# Antibody design review: archaeal ribosomal protein eL33

The target is archaeal large ribosomal subunit protein eL33: MEGTIMNYRRGLGTQRTNQYIVQVEGVKEKSKADSLSGRKVVWKTTSGKEIVGKISKAHGNSGAVLARFNQGLPGQAVGTKVAISD

Starting antibody Fv, numbered sequentially along each chain: VH: QVQLVQSGAEVKKPGASVKVSCKASGYSDDDYIMNWVRQATGQGLEWMGGMDVDEGDTGYAQKFQGRVTMTTNTAISTAYMELSSLRSEDTAVYYCVREEPFVSGGKLYYIEEPWGQGTLVTVSS VL: QSVLTQPPSASGTPGQRVTISCSGSSSLIANGYVSWYQQLPGTAPKLLIYSDNQRHSGVPDRFSGSKSGTSASLAIGGLQSEDEADYYCAAIGSGPNGITVFGGGTRLTVL

Predicted complex (target, then binder):
Amino acid sequence: MEGTIMNYRRGLGTQRTNQYIVQVEGVKEKSKADSLSGRKVVWKTTSGKEIVGKISKAHGNSGAVLARFNQGLPGQAVGTKVAISD
Amino acid sequence: QVQLVQSGAEVKKPGASVKVSCKASGYSDDDYIMNWVRQATGQGLEWMGGMDVDEGDTGYAQKFQGRVTMTTNTAISTAYMELSSLRSEDTAVYYCVREEPFVSGGKLYYIEEPWGQGTLVTVSS
Amino acid sequence: QSVLTQPPSASGTPGQRVTISCSGSSSLIANGYVSWYQQLPGTAPKLLIYSDNQRHSGVPDRFSGSKSGTSASLAIGGLQSEDEADYYCAAIGSGPNGITVFGGGTRLTVL
């Protein structure tokens, strides 16, 4: 399944470059978003290199999730797709 | 439907500390940021800082760094802002403000409501 | 230092359209999330506009928000006497280090 990187998690003056708000395709409620906790997420660079992360939990009540990646994503990653697997 | 109810007005002497509470009612979700904003009489709104109530992370405006501490007690849905080393210019109304992210139509939004009713803190000798 | 700049005052007559500006850095305005508040004397601020241009529930459609470049605007059409108040912009800055900044406020007088 796919998701879209919406933005960084808000940093409150502290840098949080590896946490992102992700909208998962077809998920519109908190309970379904929470069921995705622990799933692997993968973002691909333009050269095909993969940056891997995991869904931490639902974010908000509208079906978005927080994802934590092993390293920060480049700024152009906002608005792009990620792959979500088991 | 969510309401933020703040603790009552306080009178403090210079050098003391104040701790203002902000209780959320009708809501149990922890996916928001609690912001604190103050307003001195006849002055503008000033952001003091915020706390991600889920992760416990805080960020403070530079002006208040070292004097402000924001905490929560999630068991009773209450946020706290403590300001130390009070001065007369800290006399103000202090507000808590909930900030909730949401996604609609493929876009991310932030909505800054509700506001608490405000807590007047008066610092005088 | 992160600053949002508003004119200190604005005025109009009933029925006119008034625009209140808010300018700041690219990270605050262009790439951030701008909100607008109305404050009547002795009351807490009331949210009018969130996330640049989204009208909060119960706010009349004569209030609108917009932004272009490093400037945001609140427009009030069909001005009414009850619109006499203080108006604040605020912004959530973009990027992982985002902070919140308030403008200095604009006192609107309805003549």

All structures and binding changes here are computational predictions rather than laboratory measurements.

## Heavy-chain I33→R / light-chain P96→I

I33→R / P96→I is predicted to be tolerated, and the starting design remains the current lead. In CDR-H1, arginine trades packing on target R10 for a hydrogen bond to its backbone, but brings like charges together. In CDR-L3, isoleucine gives up proline's contacts with target Y8, G11, Q15 and T17 for backbone bonds to L12 and G13. Gains and losses may cancel.

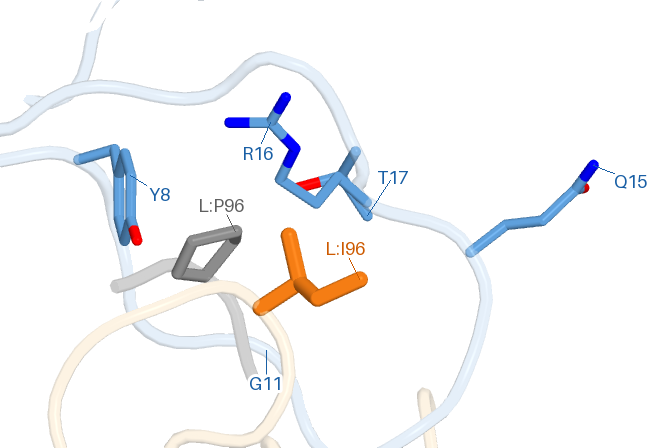
Light-chain P96→I near target Y8, G11 and Q15–T17, with the old side chain gray, the new orange and the target blue. Each close-up shows one of several predicted models, with close polar atoms joined by dashes; a bond that most other predictions lack is treated as absent in the text.

## Heavy-chain D57→W / light-chain I99→Q

With D57→W / I99→Q, the modelled interaction gets stronger, making this mutant the current lead. CDR-H2 loses a salt bridge to target R16, but tryptophan lies against R9, R16 and Q19; aromatic rings generally suit arginine's flat, charged group. In CDR-L3, glutamine turns a glancing contact into packing on target L12 and G13 and a hydrogen bond to the L12 backbone. Either swap could be responsible.

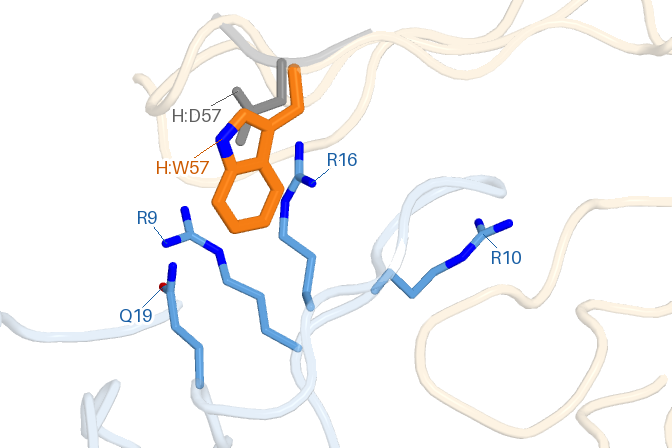
Heavy-chain D57→W with target R9, R10, R16 and Q19.

## Heavy-chain D29→E / D31→N

D29→E / D31→N leaves predicted binding about level and is not kept. In CDR-H1, the longer glutamate preserves the salt bridge to target K30. Asparagine exchanges a salt bridge to target K57 for a hydrogen bond to H59, suggesting that position 31 need not be charged.

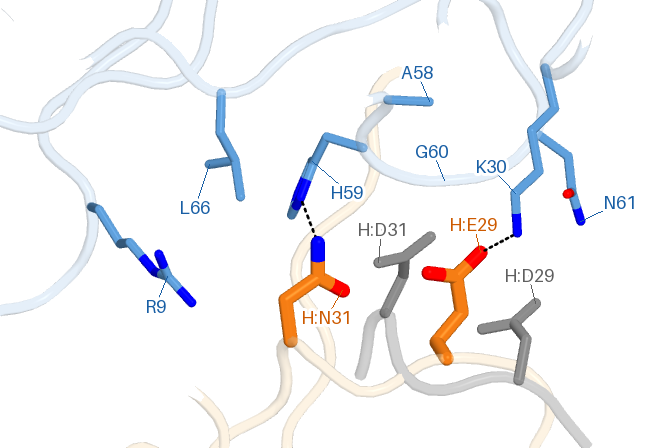
Heavy-chain D29→E / D31→N near target K30, H59 and N61.

## Heavy-chain D31→S / I33→F

D31→S / I33→F is predicted to be damaging. Serine loses the bridge to target K57 and only grazes that region. Phenylalanine contacts target R10 and L12 as isoleucine did, but heavy-chain D54 loses its bridge to target R9. Since the previous mutant tolerates losing the charge at 31, the bulky ring may contribute.

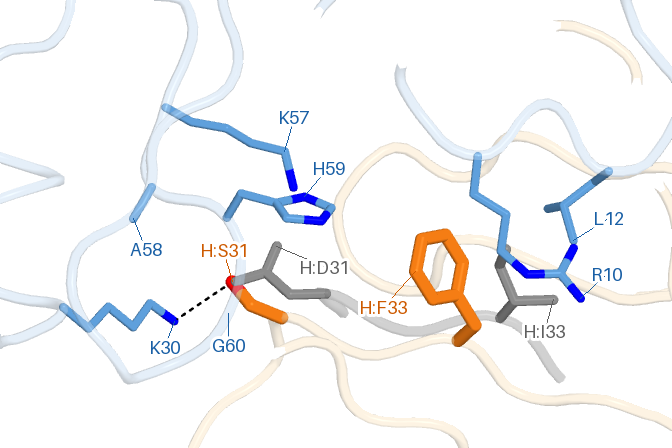
Heavy-chain D31→S / I33→F near target R10, L12 and K57.

## Heavy-chain G59→P / P101→D

After G59→P / P101→D, the modelled interaction gets much weaker, with no reliable pose to inspect. In the current lead, the CDR-H2 glycine brushes target L12 and the CDR-H3 proline rests on target H59. A new proline could strain the backbone, or aspartate could spoil that packing.

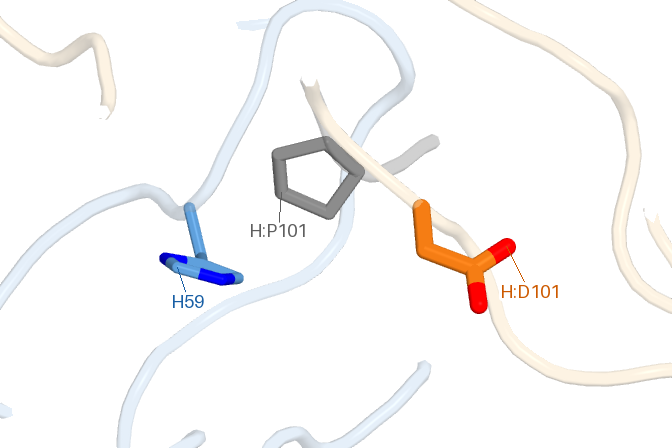
Heavy-chain P101→D beside target H59, with the mutant laid onto the earlier pose.

## Heavy-chain E55→W / V103→N

E55→W / V103→N is predicted to be severely damaging, and the complex cannot be placed with confidence. The swaps remove a CDR-H2 glutamate that bridges target R9 and R68, and a CDR-H3 valine that sits against target Q23. Lost charge pairing and lost nonpolar contact are both plausible causes.

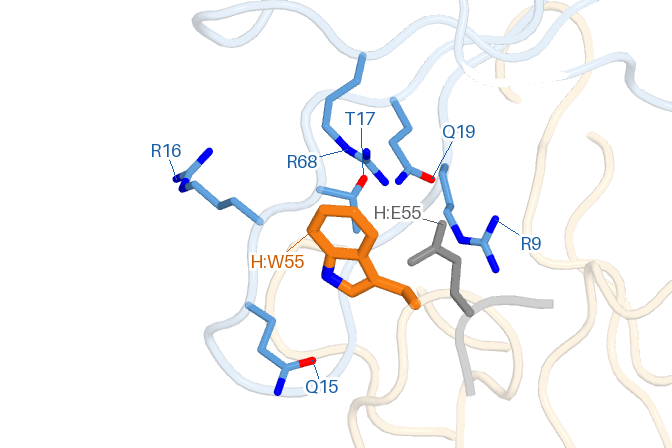
Heavy-chain E55→W near target R9, Q19 and R68.

## Heavy-chain P101→F / light-chain N31→G

P101→F / N31→G is predicted to be advantageous and becomes the current lead. Proline reaches only target H59, whereas phenylalanine also covers hydrophobic I21 and L66 and hydrogen-bonds to H59 through its backbone. Light-chain position 31 has no stable contact before or after. The ring is therefore the likelier contributor, though it is not tested alone.

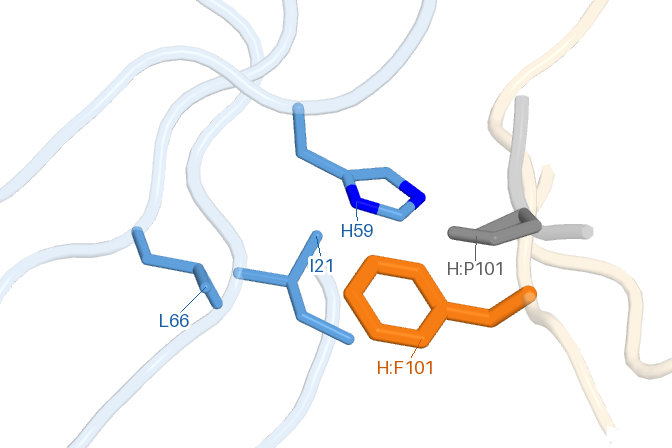
Heavy-chain P101→F with target I21, H59 and L66.

## Heavy-chain I33→Q / light-chain N97→Q

The modelled interaction for I33→Q / N97→Q gets weaker. Heavy-chain Q33 retains target L12 but no longer packs against R10, and neither does heavy-chain E99. In CDR-L3, the longer amide loses asparagine's backbone bond and close contact with target G13. Both swaps appear to loosen the hold on this target loop.

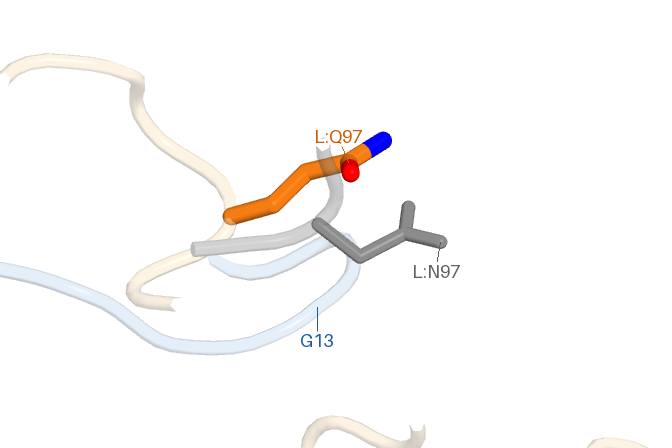
Light-chain N97→Q beside target G13.

## Heavy-chain E55→Y / G106→L

For E55→Y / G106→L, the prediction is a weaker interaction. Tyrosine packs and hydrogen-bonds with target R9 and Q19, but cannot reproduce glutamate's salt bridges to R9 and R68. In CDR-H3, leucine only skims target M6 and Q23, as glycine did. The missing charge is a likely cost.

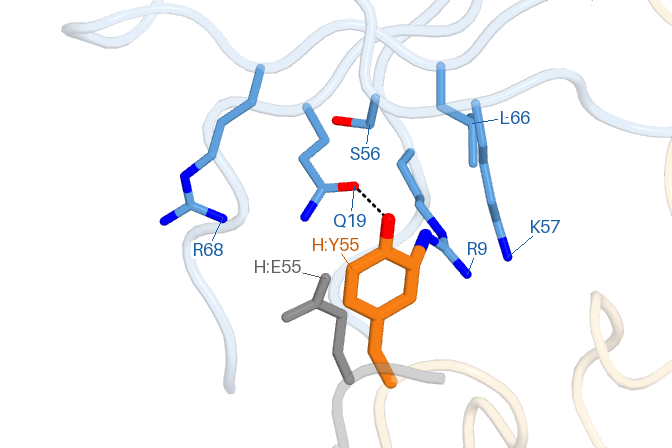
Heavy-chain E55→Y near target R9, Q19 and R68.

## Heavy-chain F101→M / light-chain G98→A

F101→M / G98→A is predicted to be damaging. Methionine keeps target I21 and H59 but loses L66 and the backbone bond to H59, perhaps because a flexible chain covers this surface less well than a ring. In CDR-L3, alanine stays as marginal to target R10, L12 and G13 as glycine.

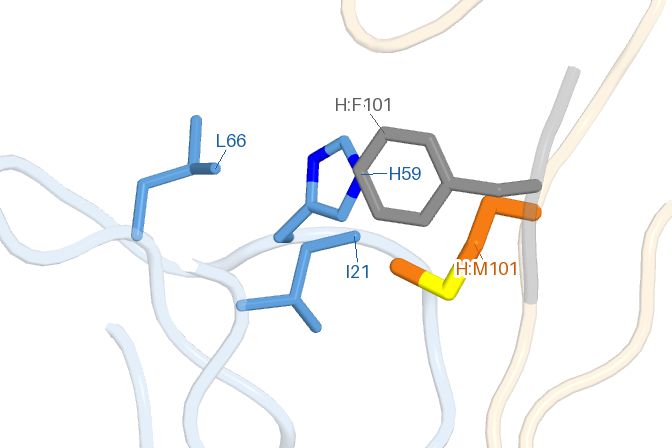
Heavy-chain F101→M with target I21, H59 and L66.

## Heavy-chain I33→K / V103→L

I33→K / V103→L makes the modelled interaction far weaker, leaving no dependable pose. Lysine puts a positive charge where isoleucine meets target R10, although arginine was tolerated there in another pairing. Leucine may fit poorly where valine nestles against target M6, Q23 and A64.

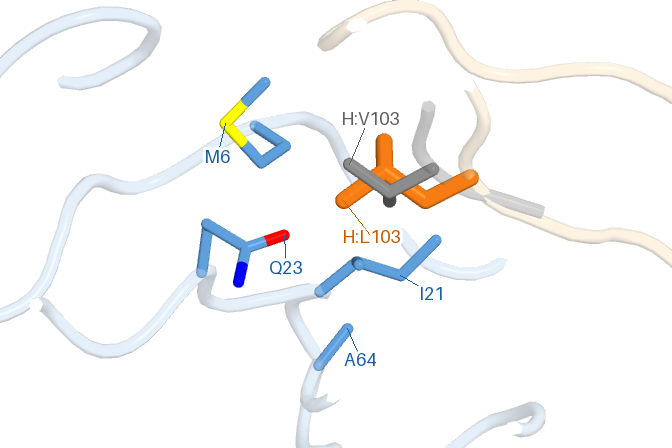
Heavy-chain V103→L with target M6, I21, Q23 and A64.

## Light-chain G98→A

On its own, G98→A is predicted to be advantageous and joins the current lead. Glycine's loose approach gives way to backbone hydrogen bonds with target R10 and L12, and heavy-chain Y110 gains a bond to target N7. Alanine may steady CDR-L3 by restricting its backbone. This result also implicates heavy-chain F101→M in the earlier paired loss.

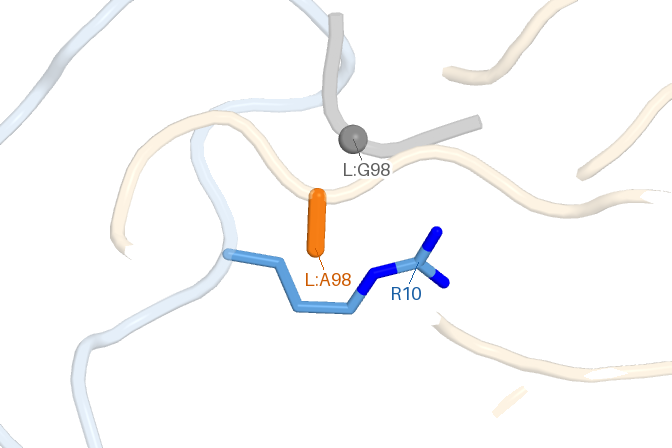
Light-chain G98→A beside target R10, with the old binder laid onto the new pose.

## Heavy-chain V103→I / I111→G

V103→I / I111→G is predicted to be very damaging. Isoleucine adds target I21 to valine's contacts but loses the backbone bond to S62. Nearby, heavy-chain F101 leaves target H59 and L66, and heavy-chain L108 leaves target I21. Position 111 has no lasting target contact either way, so crowding at 103 or lost internal support could be reshaping CDR-H3.

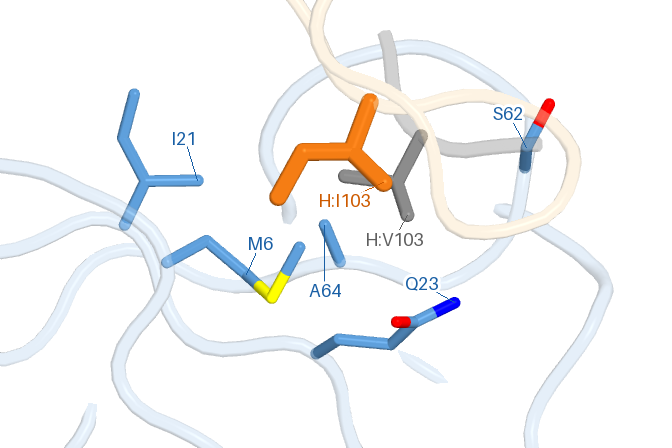
Heavy-chain V103→I with target M6, I21, Q23, S62 and A64.

## Heavy-chain G56→D / E100→D

With G56→D / E100→D, the modelled interaction gets stronger, and both swaps enter the current lead. In CDR-H3, the shorter aspartate hydrogen-bonds to target H59, which glutamate hardly reaches. Position 56 makes no persistent contact, yet CDR-H2 shifts: heavy-chain D52 regains a bridge to target R16, and W57 trades target R9 and Q19 for a bond to the G11 backbone. Either change could help.

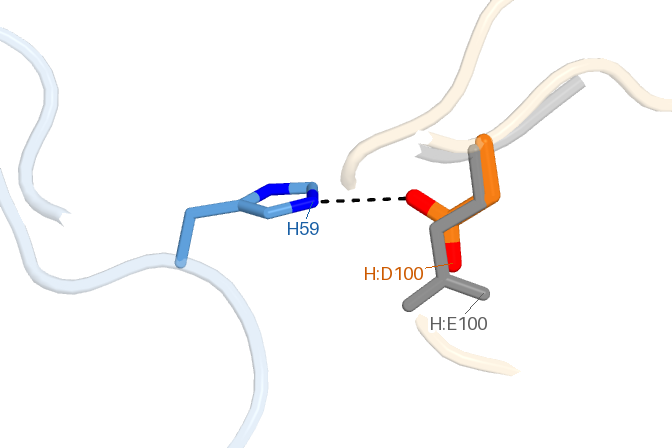
Heavy-chain E100→D beside target H59.

## Heavy-chain E55→F / V103→I

E55→F / V103→I weakens the modelled interaction. Phenylalanine lies against target Q19, S56, K57 and L66, but gives up glutamate's bridge to R68 and hydrogen bond to Q19. Isoleucine retains only target Q23. Heavy-chain D52 and W57 also lose target R16, so the new aromatic packing apparently fails to cover the losses.

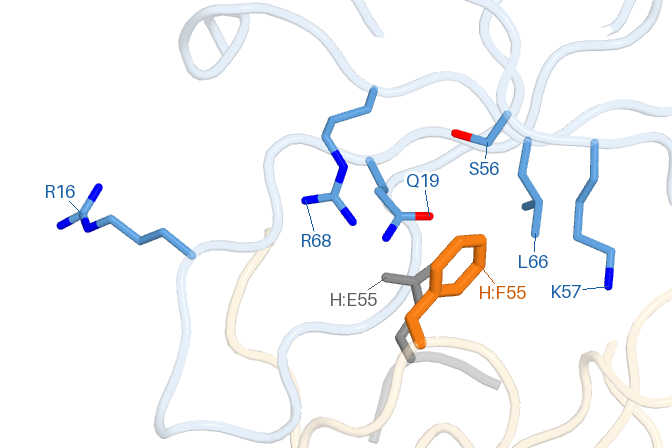
Heavy-chain E55→F near target R16, Q19, K57, L66 and R68.

## Heavy-chain D31→S / F101→Y

D31→S / F101→Y is predicted to be tolerated, with no gain, and is not carried forward. Serine exchanges contacts with target K57 and H59 for a hydrogen bond to R9. Tyrosine reproduces phenylalanine's contacts with target I21, H59 and L66, suggesting that either ring fits.

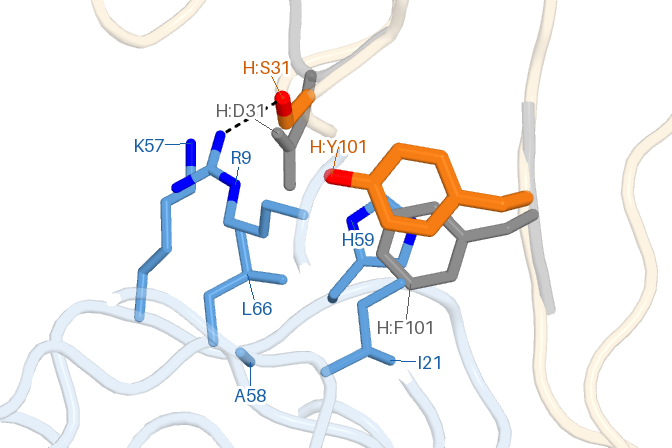
Heavy-chain F101→Y / D31→S near target R9, I21, H59 and L66.

## The final design and what eL33 favors

The best design carries heavy-chain G56→D / D57→W / E100→D / P101→F and light-chain N31→G / G98→A / I99→Q. Its modelled interaction is far stronger than the start's, with a confidently predicted interface.

Final sequence: VH: QVQLVQSGAEVKKPGASVKVSCKASGYSDDDYIMNWVRQATGQGLEWMGGMDVDEDWTGYAQKFQGRVTMTTNTAISTAYMELSSLRSEDTAVYYCVREDFFVSGGKLYYIEEPWGQGTLVTVSS VL: QSVLTQPPSASGTPGQRVTISCSGSSSLIAGGYVSWYQQLPGTAPKLLIYSDNQRHSGVPDRFSGSKSGTSASLAIGGLQSEDEADYYCAAIGSGPNAQTVFGGGTRLTVL

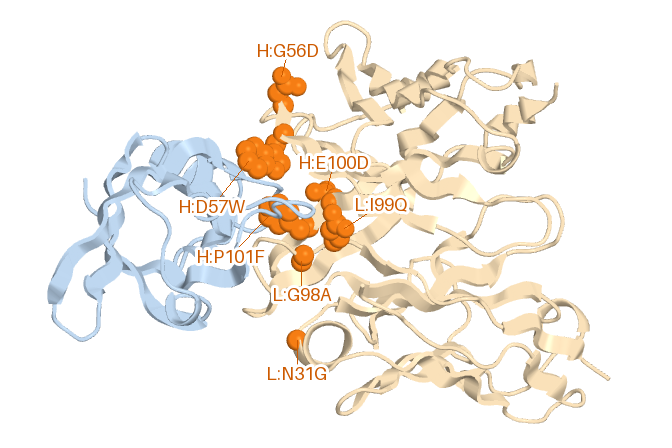
The final complex, with the target pale blue, the binder pale orange and changed side chains as orange spheres.

The predictions favor acidic side chains facing the target's basic residues: heavy-chain D52 for target R9 and R16, D54 for K57, E55 for R68, and E99 for R10. Tryptophan suits heavy-chain 57, against target R16. CDR-H3 does best with an aromatic ring at 101 over target I21, H59 and L66, a short aspartate at 100 bonding to H59, and a compact valine at 103 against target M6, Q23 and A64. Light-chain P96, N97, A98 and Q99 hold the target's G11–G13 loop largely through hydrogen bonds to its backbone.

The predictions argue against aromatics at heavy-chain 55, methionine or aspartate at 101, and replacing V103, while no mutant that alters heavy-chain I33 improves. These warnings all come from paired swaps, so blame for any single residue remains an inference.